The target is DSP-PTPase phosphatase fused to NAD+ Kinase domain-containing protein.

Target sequence: MFEEIKNFYRISDAIATAGQPTPEQFHDIKQEGFDVVINLARHDSPDAIEDEAAIVEGLNLDYVHIPVDFTAPALSDLKRFFATMDRYRFNNIFVHCACNWRVSAFIFLYQTVRCDVPVATSVRDLHAVWQPDETWLAFIDSILKHYNIDA

Starting binder sequence: QEPSLEEILRRVEEDPSPAALALAFKQVRQQARRGGTEAVRAAMDELEDALARLNGRSPEARRRRRALDQ

The two are predicted to dock like this:
Amino acid sequence: MFEEIKNFYRISDAIATAGQPTPEQFHDIKQEGFDVVINLARHDSPDAIEDEAAIVEGLNLDYVHIPVDFTAPALSDLKRFFATMDRYRFNNIFVHCACNWRVSAFIFLYQTVRCDVPVATSVRDLHAVWQPDETWLAFIDSILKHYNIDA
Amino acid sequence: QEPSLEEILRRVEEDPSPAALALAFKQVRQQARRGGTEAVRAAMDELEDALARLNGRSPEARRRRRALDQ
């Protein structure tokens, strides 16, 4: 079942997030009407699938891989994510990493910075997935300052 | 029967509530899937500006933030 994907969380009608799907679960993602899969996990992440791009593209889904170092997230990764989300803003977008931790943080920043969702609203989705650690809190704070967002 | 882009935008102008905006975004995205046009892109930009206003943010501030990503 689609909602059985590891650490699944639906953001909106158009955006769903999760941890690492199995190869078989990409078929469920296709059947749910998604158009693109964005993977933020590194190749060395738990349960990473070596040929994931081939599996996803074989289902006629677009695939974008933005590997994010969990211990050192970067503004450049986030900018690439923003550009990708903007490119697909008319599409149904599925975003995953290993545990949905990187993804939930990046989605939080996308909503507050690019979509003008208030921080208090967006933080509920983030905290439904996890309480970010010190590294990710510092990264989030630095990004909000970079874009002049009052938290 | 599906509303036109003009009708979608007019409804948001008359009632810029969270529910009206959510419906409008969904309707514009549905039309975009049948073929993205300049009119569809313009409608989405208008809805994004309306969302910024609803959330107490200026459309100009939103555009400045996007410029930082060039």
């Amino acid at each position: 079942m689609f909602e059985e994907i590891k650490n699944f969380y639906r953001i909106s009608d158009a955006i769903a997030t999760a941890g690492q799907p199995t190869p078989e679960q990409f078929h469920d993602i296709k059947q749910e009407g998604f158009d693109v899969v964005i993977n933020l996990a590194r190749h060395d992440s738990p349960d990473a699938i070596e040929d994931e791009a081939a599996i996803v593209e074989g289902l006629n889904l677009d695939y974008v891989h933005i590997p994010v170092d969990f211990t050192a997230p970067a503004l450049s990764d986030l900018k690439r994510f923003f550009a990708t989300m903007d490119r697909y803003r008319f599409n149904n977008i599925f975003v995953h990493c290993a545990c949905n931790w990187r993804v939930s943080a990046f989605i939080f920043l996308y909503q507050t910075v690019r979509c003008d969702v208030p921080v208090a609203t967006s933080v509920r989705d983030l905290h439904a997935v996890w309480q970010p650690d010190e590294t990710w809190l510092a990264f989030i704070d630095s990004i909000l300052k970079h874009y002049n967002i009052d938290a | 029967q599906e509303p036109s882009l003009e009708e979608i935008l007019r409804r948001v102008e008359e009632d810029p509530s969270p529910a009206a905006l959510a419906l409008a975004f969904k309707q514009v995205r549905q039309q975009a899937r049948r073929g993205g046009t300049e009119a569809v892109r313009a409608a989405m930009d208008e809805l994004e500006d309306a969302l910024a206003r609803l959330n107490g943010r200026s459309p100009e501030a939103r555009r400045r933030r996007r410029a930082l990503d060039q």

All structures and binding outcomes here are computed, and none has been measured.

When introduced into this binder, p.Leu51Phe greatly improves predicted binding. Leu51, on helix 3, only grazes target Cys115, whereas the phenylalanine rests against target Val117. The larger ring probably reaches a hydrophobic surface that leucine misses. This design becomes the parent, meaning the best so far and the base for further replacements.

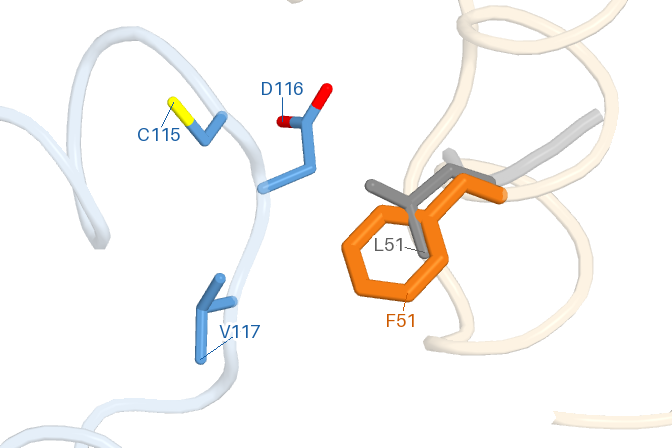
The p.Leu51Phe site, with the old side chain gray, the new one orange, and target Cys115, Asp116 and Val117 blue. In every panel, a dashed line is a polar contact in that particular model; the text goes by what most predictions agree on, which may be fewer bonds.

Under p.Val40Phe and p.Asp45Gln, modelled affinity drops sharply. On the parent's helix 3, Val40 lies against target Phe90 and Asp45 brushes target Arg89. The variant cannot be placed reliably on the target, and the effects of added bulk and lost charge cannot be separated. The parent stays.

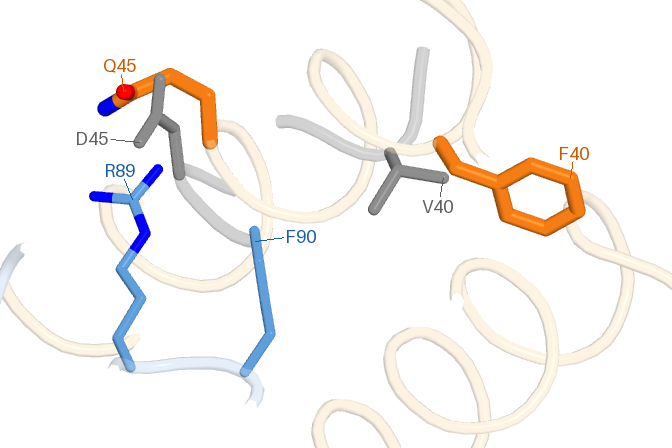
p.Val40Phe and p.Asp45Gln overlaid on the parent's pose, beside target Arg89 and Phe90.

Per the model, combining p.Lys26Met, p.Arg57Trp and p.Leu68Phe lowers affinity substantially. The parent's Lys26 skims target Asp13, and its Leu68 meets target Tyr147. Its loop residue Arg57 forms a salt bridge with target Asp116 and a hydrogen bond to the target's Thr112 backbone. Tryptophan cannot supply that charge, which may matter, but no dependable binding mode emerges to show it. All three are dropped.

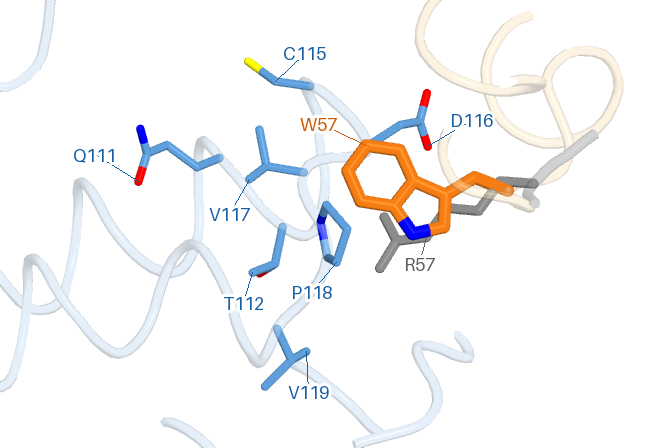
p.Arg57Trp overlaid on the parent's pose, near target Thr112 and Asp116.

Together, p.Asn55Tyr and p.Arg62Asn are predicted to make the binder far less sticky. In the parent, Asn55 contacts target Pro118, and Arg62 on helix 4 pairs with target Asp116. Crowding by tyrosine and loss of the salt bridge are both plausible causes, though the variant's position is too uncertain to tell. Neither is kept.

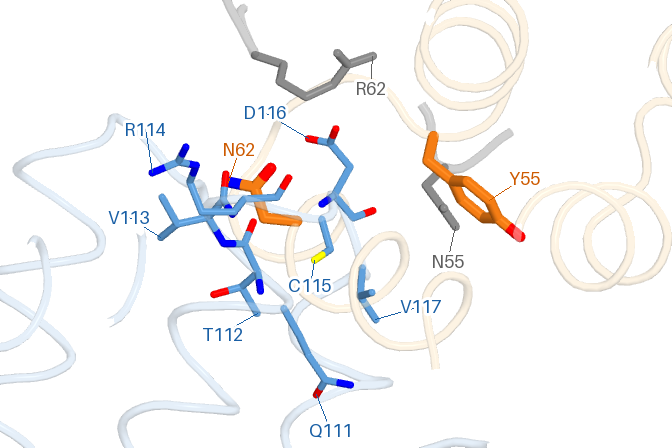
p.Arg62Asn and p.Asn55Tyr overlaid on the parent's pose, near target Arg114 and Asp116.

With p.Arg62His and p.Asp69Asn, computed binding is much worse than the parent's. Binder Asp69, on helix 4, forms a salt bridge with target Arg114 and a hydrogen bond with target Tyr147. These largely neutral replacements would give up both that charge pair and the one from binder Arg62 to target Asp116. No convincing complex results, and the parent stands.

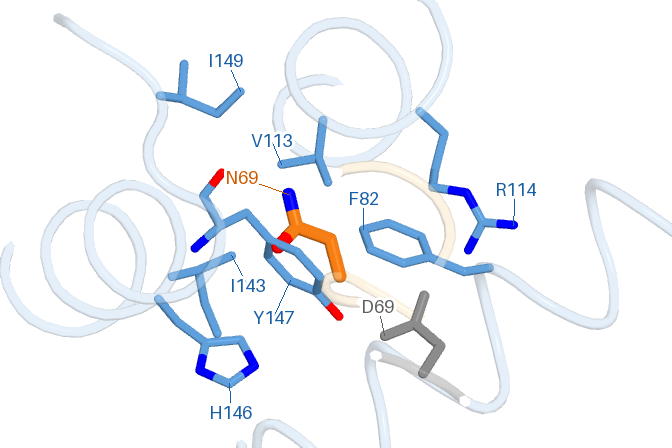
p.Asp69Asn overlaid on the parent's pose, near target Arg114 and Tyr147.

Introducing p.Arg33Met, p.Arg62Met and p.Arg65Asn severely impairs predicted binding. The parent's Arg33 hydrogen-bonds to target Asn92, while its Arg62 and Arg65 both pair with target Asp116. Arg65 also bonds to the target's Val113 backbone and touches target Tyr147 and Ile149. Removing three arginines probably dismantles much of this network, although the new contacts are unresolved. The design is set aside.

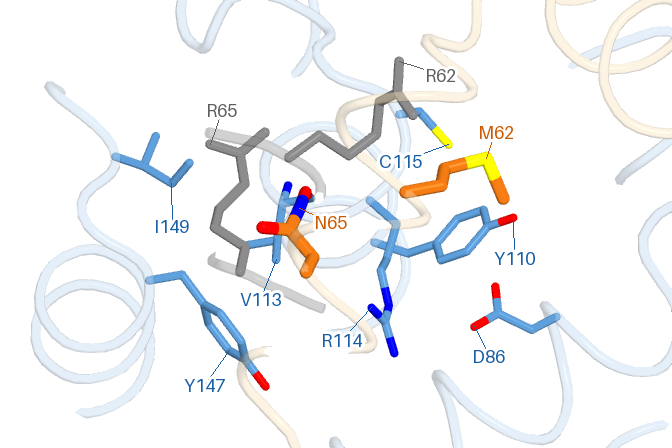
p.Arg65Asn and p.Arg62Met, with target Val113, Arg114, Tyr147 and Ile149.

Under p.Arg29Gln and p.Leu68Met, expected affinity falls steeply. Binder Arg29, on helix 2, lies against target Phe90, and binder Leu68 against target Tyr147. The replacements may fit these aromatic rings less well, but without a trustworthy structure that is a guess. The parent is unchanged.

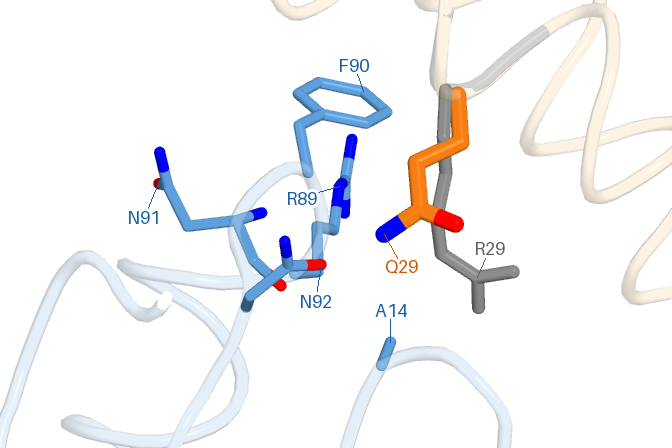
p.Arg29Gln overlaid on the parent's pose, near target Ala14 and Phe90.

According to the model, p.Arg33Gln with p.Asp45Glu greatly lowers affinity. Glutamine might fall short of target Asn92, the partner of binder Arg33, while glutamate keeps the charge near target Arg89 but extends it farther. The variant has no well-defined placement, so the cause stays open. Both are discarded.

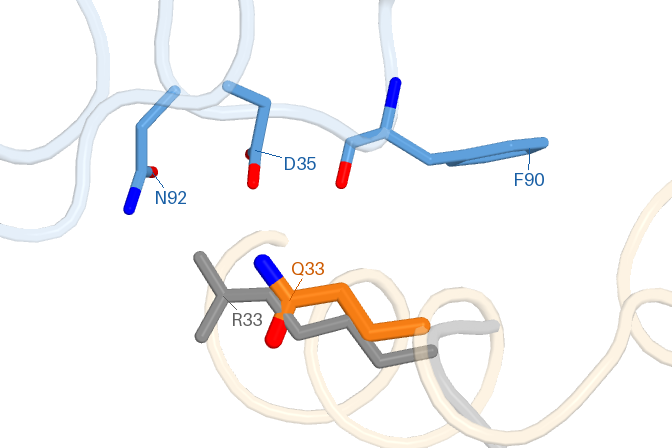
p.Arg33Gln overlaid on the parent's pose, near target Asp35, Phe90 and Asn92.

The pair p.Gln1Met and p.Arg41Gln makes the binder stickier in the prediction. Binder position 1 has no lasting target contact either way. On helix 3, Arg41 only brushes target Arg89, whereas Gln41 hydrogen-bonds to it and contacts target Phe90. Binder Arg66 also ceases to sit close to target Arg89. A neutral hydrogen-bond partner probably suits that arginine better than another positive charge, though Gln41 is not tested alone. Both replacements enter the parent.

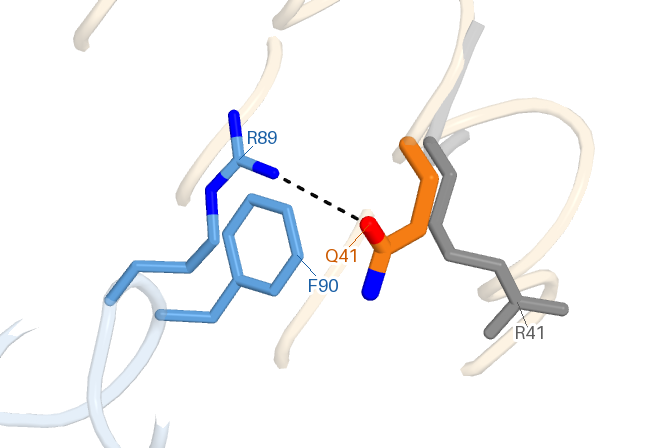
p.Arg41Gln, with target Arg89 and Phe90.

For p.Phe51Leu, predicted binding is far worse than the parent's. The ring's contacts with target Asp116 and Val117 give way to a glancing touch on target Cys115, and a regained contact between binder Arg29 and target Phe90 does not compensate. This reversal isolates the value of Phe51 in a second background, so phenylalanine stays.

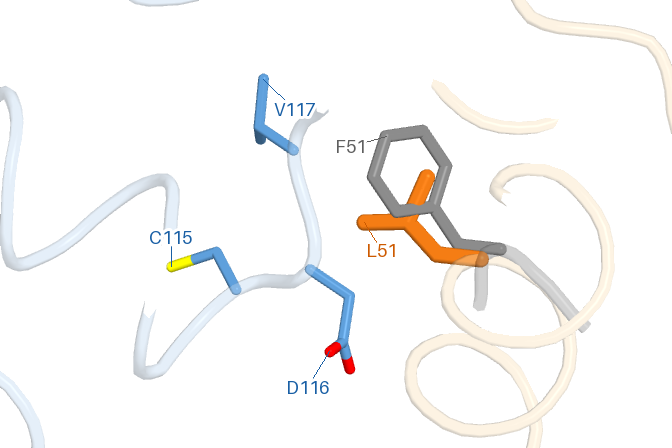
p.Phe51Leu, with target Cys115, Asp116 and Val117.

When introduced together on helix 3, p.Ala39Pro, p.Met44Lys and p.Ala52Ser badly impair modelled binding. The parent's Ala39 has no stable target contact, its Met44 lies against target Arg89 and Phe90, and its Ala52 against target Asp116. Proline can disturb a helix, and lysine would bring positive charge near an arginine. No reliable complex is available to check either idea, and the parent remains.

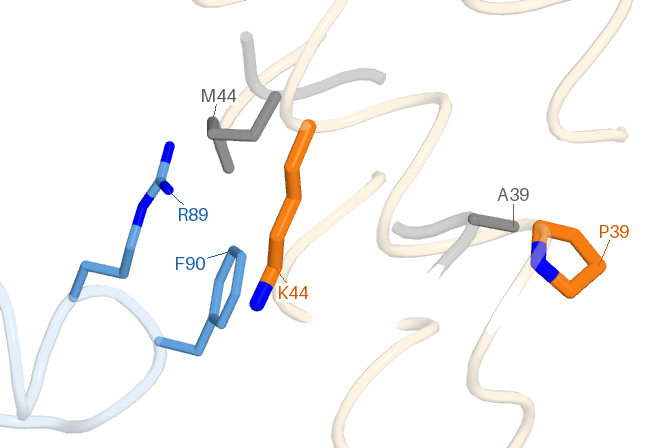
p.Met44Lys and p.Ala39Pro overlaid on the parent's pose, with target Arg89 and Phe90.

Under just p.Met44Lys and p.Ala52Ser, computed affinity again plunges, so the loss does not require proline. The binding mode is still uncertain. Trading hydrophobic methionine for lysine beside target Arg89 and Phe90 is the stronger suspect on chemical grounds, but this design cannot clear the serine. Neither is carried forward.

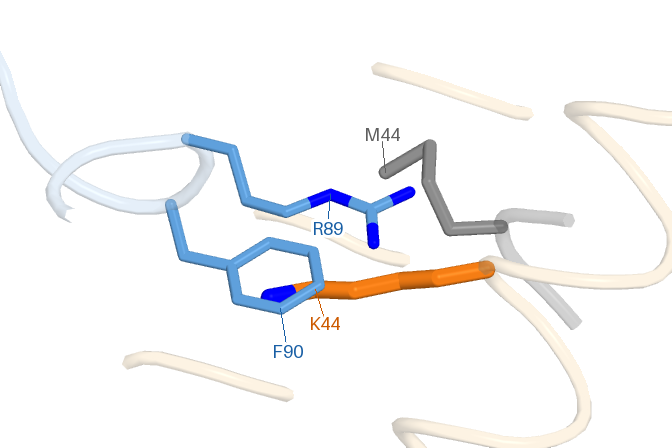
p.Met44Lys overlaid on the parent's pose, beside target Arg89 and Phe90.

Per the model, p.Val40Ile with p.Arg57Gly lowers affinity. Ile40 meets target Phe90 more fully than valine does, and binder Phe51 gains contact with target Cys115. Gly57, however, loses the salt bridge to target Asp116 and the backbone hydrogen bond to target Thr112. Those losses, perhaps with a floppier loop, seem to outweigh the added packing. The parent is retained.

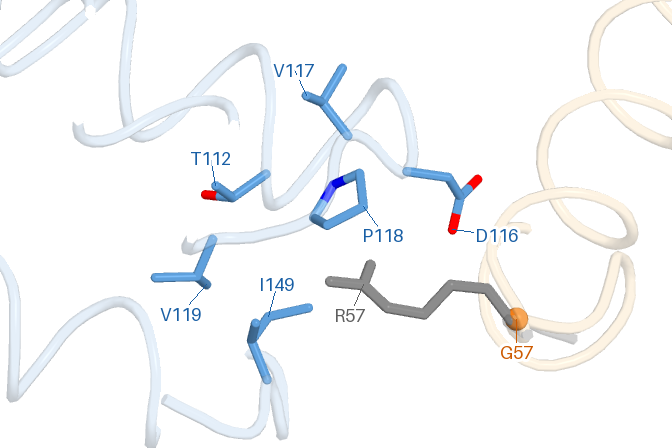
p.Arg57Gly, with target Thr112, Asp116 and Ile149.

Combined, p.Val40Phe, p.Ala52Ser and p.Ala61Glu are predicted to render the binder stickier. Ser52 keeps alanine's contact with target Asp116 and adds a hydrogen bond. Phe40 only grazes target Phe90, and binder position 61 has no steady partner before or after. Elsewhere, binder Arg29 and Arg62 gain contacts with target Phe90 and Arg114, respectively. Target Asp116 loses its contact with binder Phe51 and its salt bridge with binder Arg62, and binder Arg57 releases target Thr112.

The serine's bond is a plausible contributor, but it is not isolated, and all three join the parent. Since Phe40 and Ser52 are tolerated here, suspicion for their earlier failures shifts toward p.Asp45Gln and p.Met44Lys.

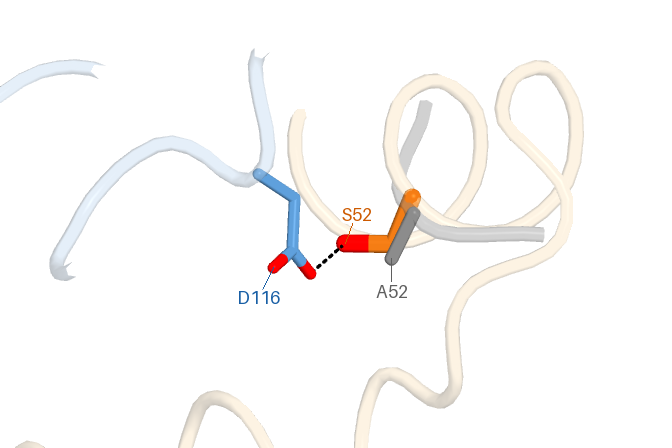
p.Ala52Ser, with target Asp116.

With p.Glu13Arg and p.Phe40Tyr, expected binding is better than the parent's. Binder position 13, on helix 1, makes no persistent target contact, while Tyr40 settles against target Phe90, which phenylalanine only skims. Closer aromatic packing is the likelier explanation, though an indirect effect of the charge reversal is possible. Both are carried forward.

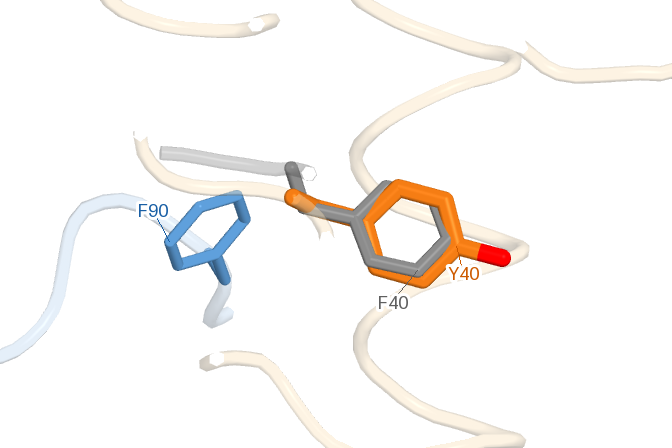
p.Phe40Tyr, with target Phe90.

Introduced alone, p.Arg29Phe strongly impairs predicted binding. Binder Arg29 lies against target Ala14 and Phe90, and the variant finds no credible binding position. The site may need a long, flexible or charged side chain, which would also fit the poor result of the design containing Gln29. Arginine stays.

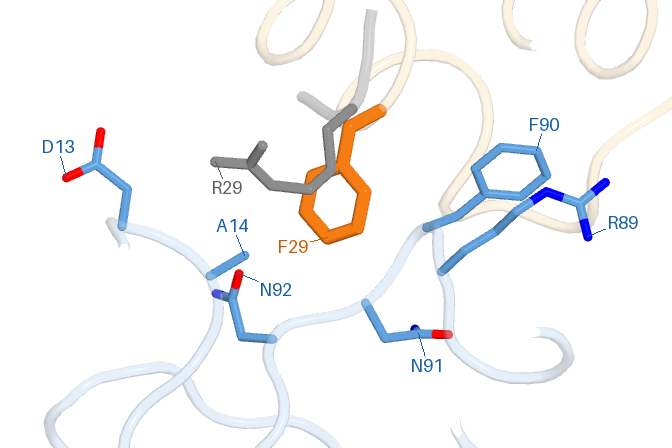
p.Arg29Phe, with target Ala14 and Phe90.

Under p.Asp49Glu and p.Arg57Leu, modelled affinity goes down. Neither acid at binder position 49 engages the target steadily. Leu57 still touches target Asp116 but cannot form the salt bridge, which probably contributes to the loss. Neighbors shift too: binder Arg62 leaves target Arg114 and Asp116, and binder Arg65 moves its backbone hydrogen bond from target Val113 to Thr112. Extra contacts by binder Phe51 and Asn55 do not make up the difference, so the parent stands.

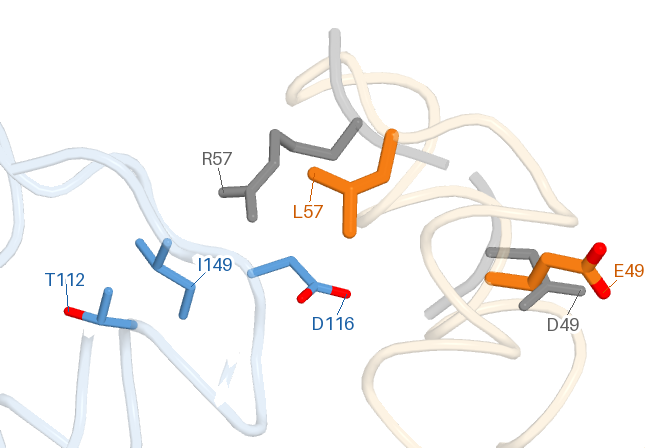
p.Arg57Leu and p.Asp49Glu, with target Thr112, Asp116 and Ile149.

The best design overall carries p.Gln1Met, p.Glu13Arg, p.Val40Tyr, p.Arg41Gln, p.Leu51Phe, p.Ala52Ser and p.Ala61Glu. It is predicted to bind far better than the starting binder, with a confidently modelled interface.

Final binder sequence: MEPSLEEILRRVREDPSPAALALAFKQVRQQARRGGTEAYQAAMDELEDAFSRLNGRSPEERRRRRALDQ

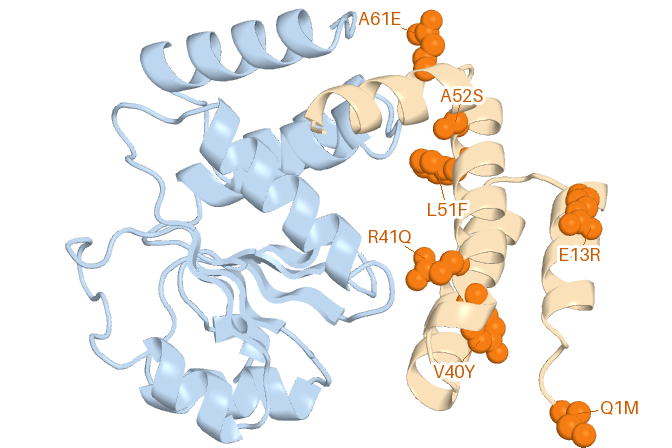
The whole final complex, with the target pale blue, the binder pale orange, and side chains that differ from the start as orange spheres.

Against this target, the predictions most clearly favor phenylalanine over leucine at binder position 51, beside target Val117. Around target Asp116, they favor positive charge and hydrogen-bond donors, supplied by binder Arg57, Arg65, Ser52 and Asn55, with Arg62 alongside. Every design that replaces Arg57 or Arg62 fares worse, although each carries other replacements too.

At target Phe90, the favored binder offers packing from Arg29, Tyr40 and hydrophobic Met44. It meets target Arg89 with neutral Gln41 and acidic Asp45 and Glu48, and target Asp35 with Arg33. On helix 4, it keeps Leu68 against target Tyr147 and acidic Asp69 paired with target Arg114.

The predictions argue against phenylalanine at binder position 29. More tentatively, because the evidence comes from combined replacements, they also disfavor placing positive charge beside target Arg89, removing the arginines around target Asp116, and neutralizing binder Asp45 or Asp69.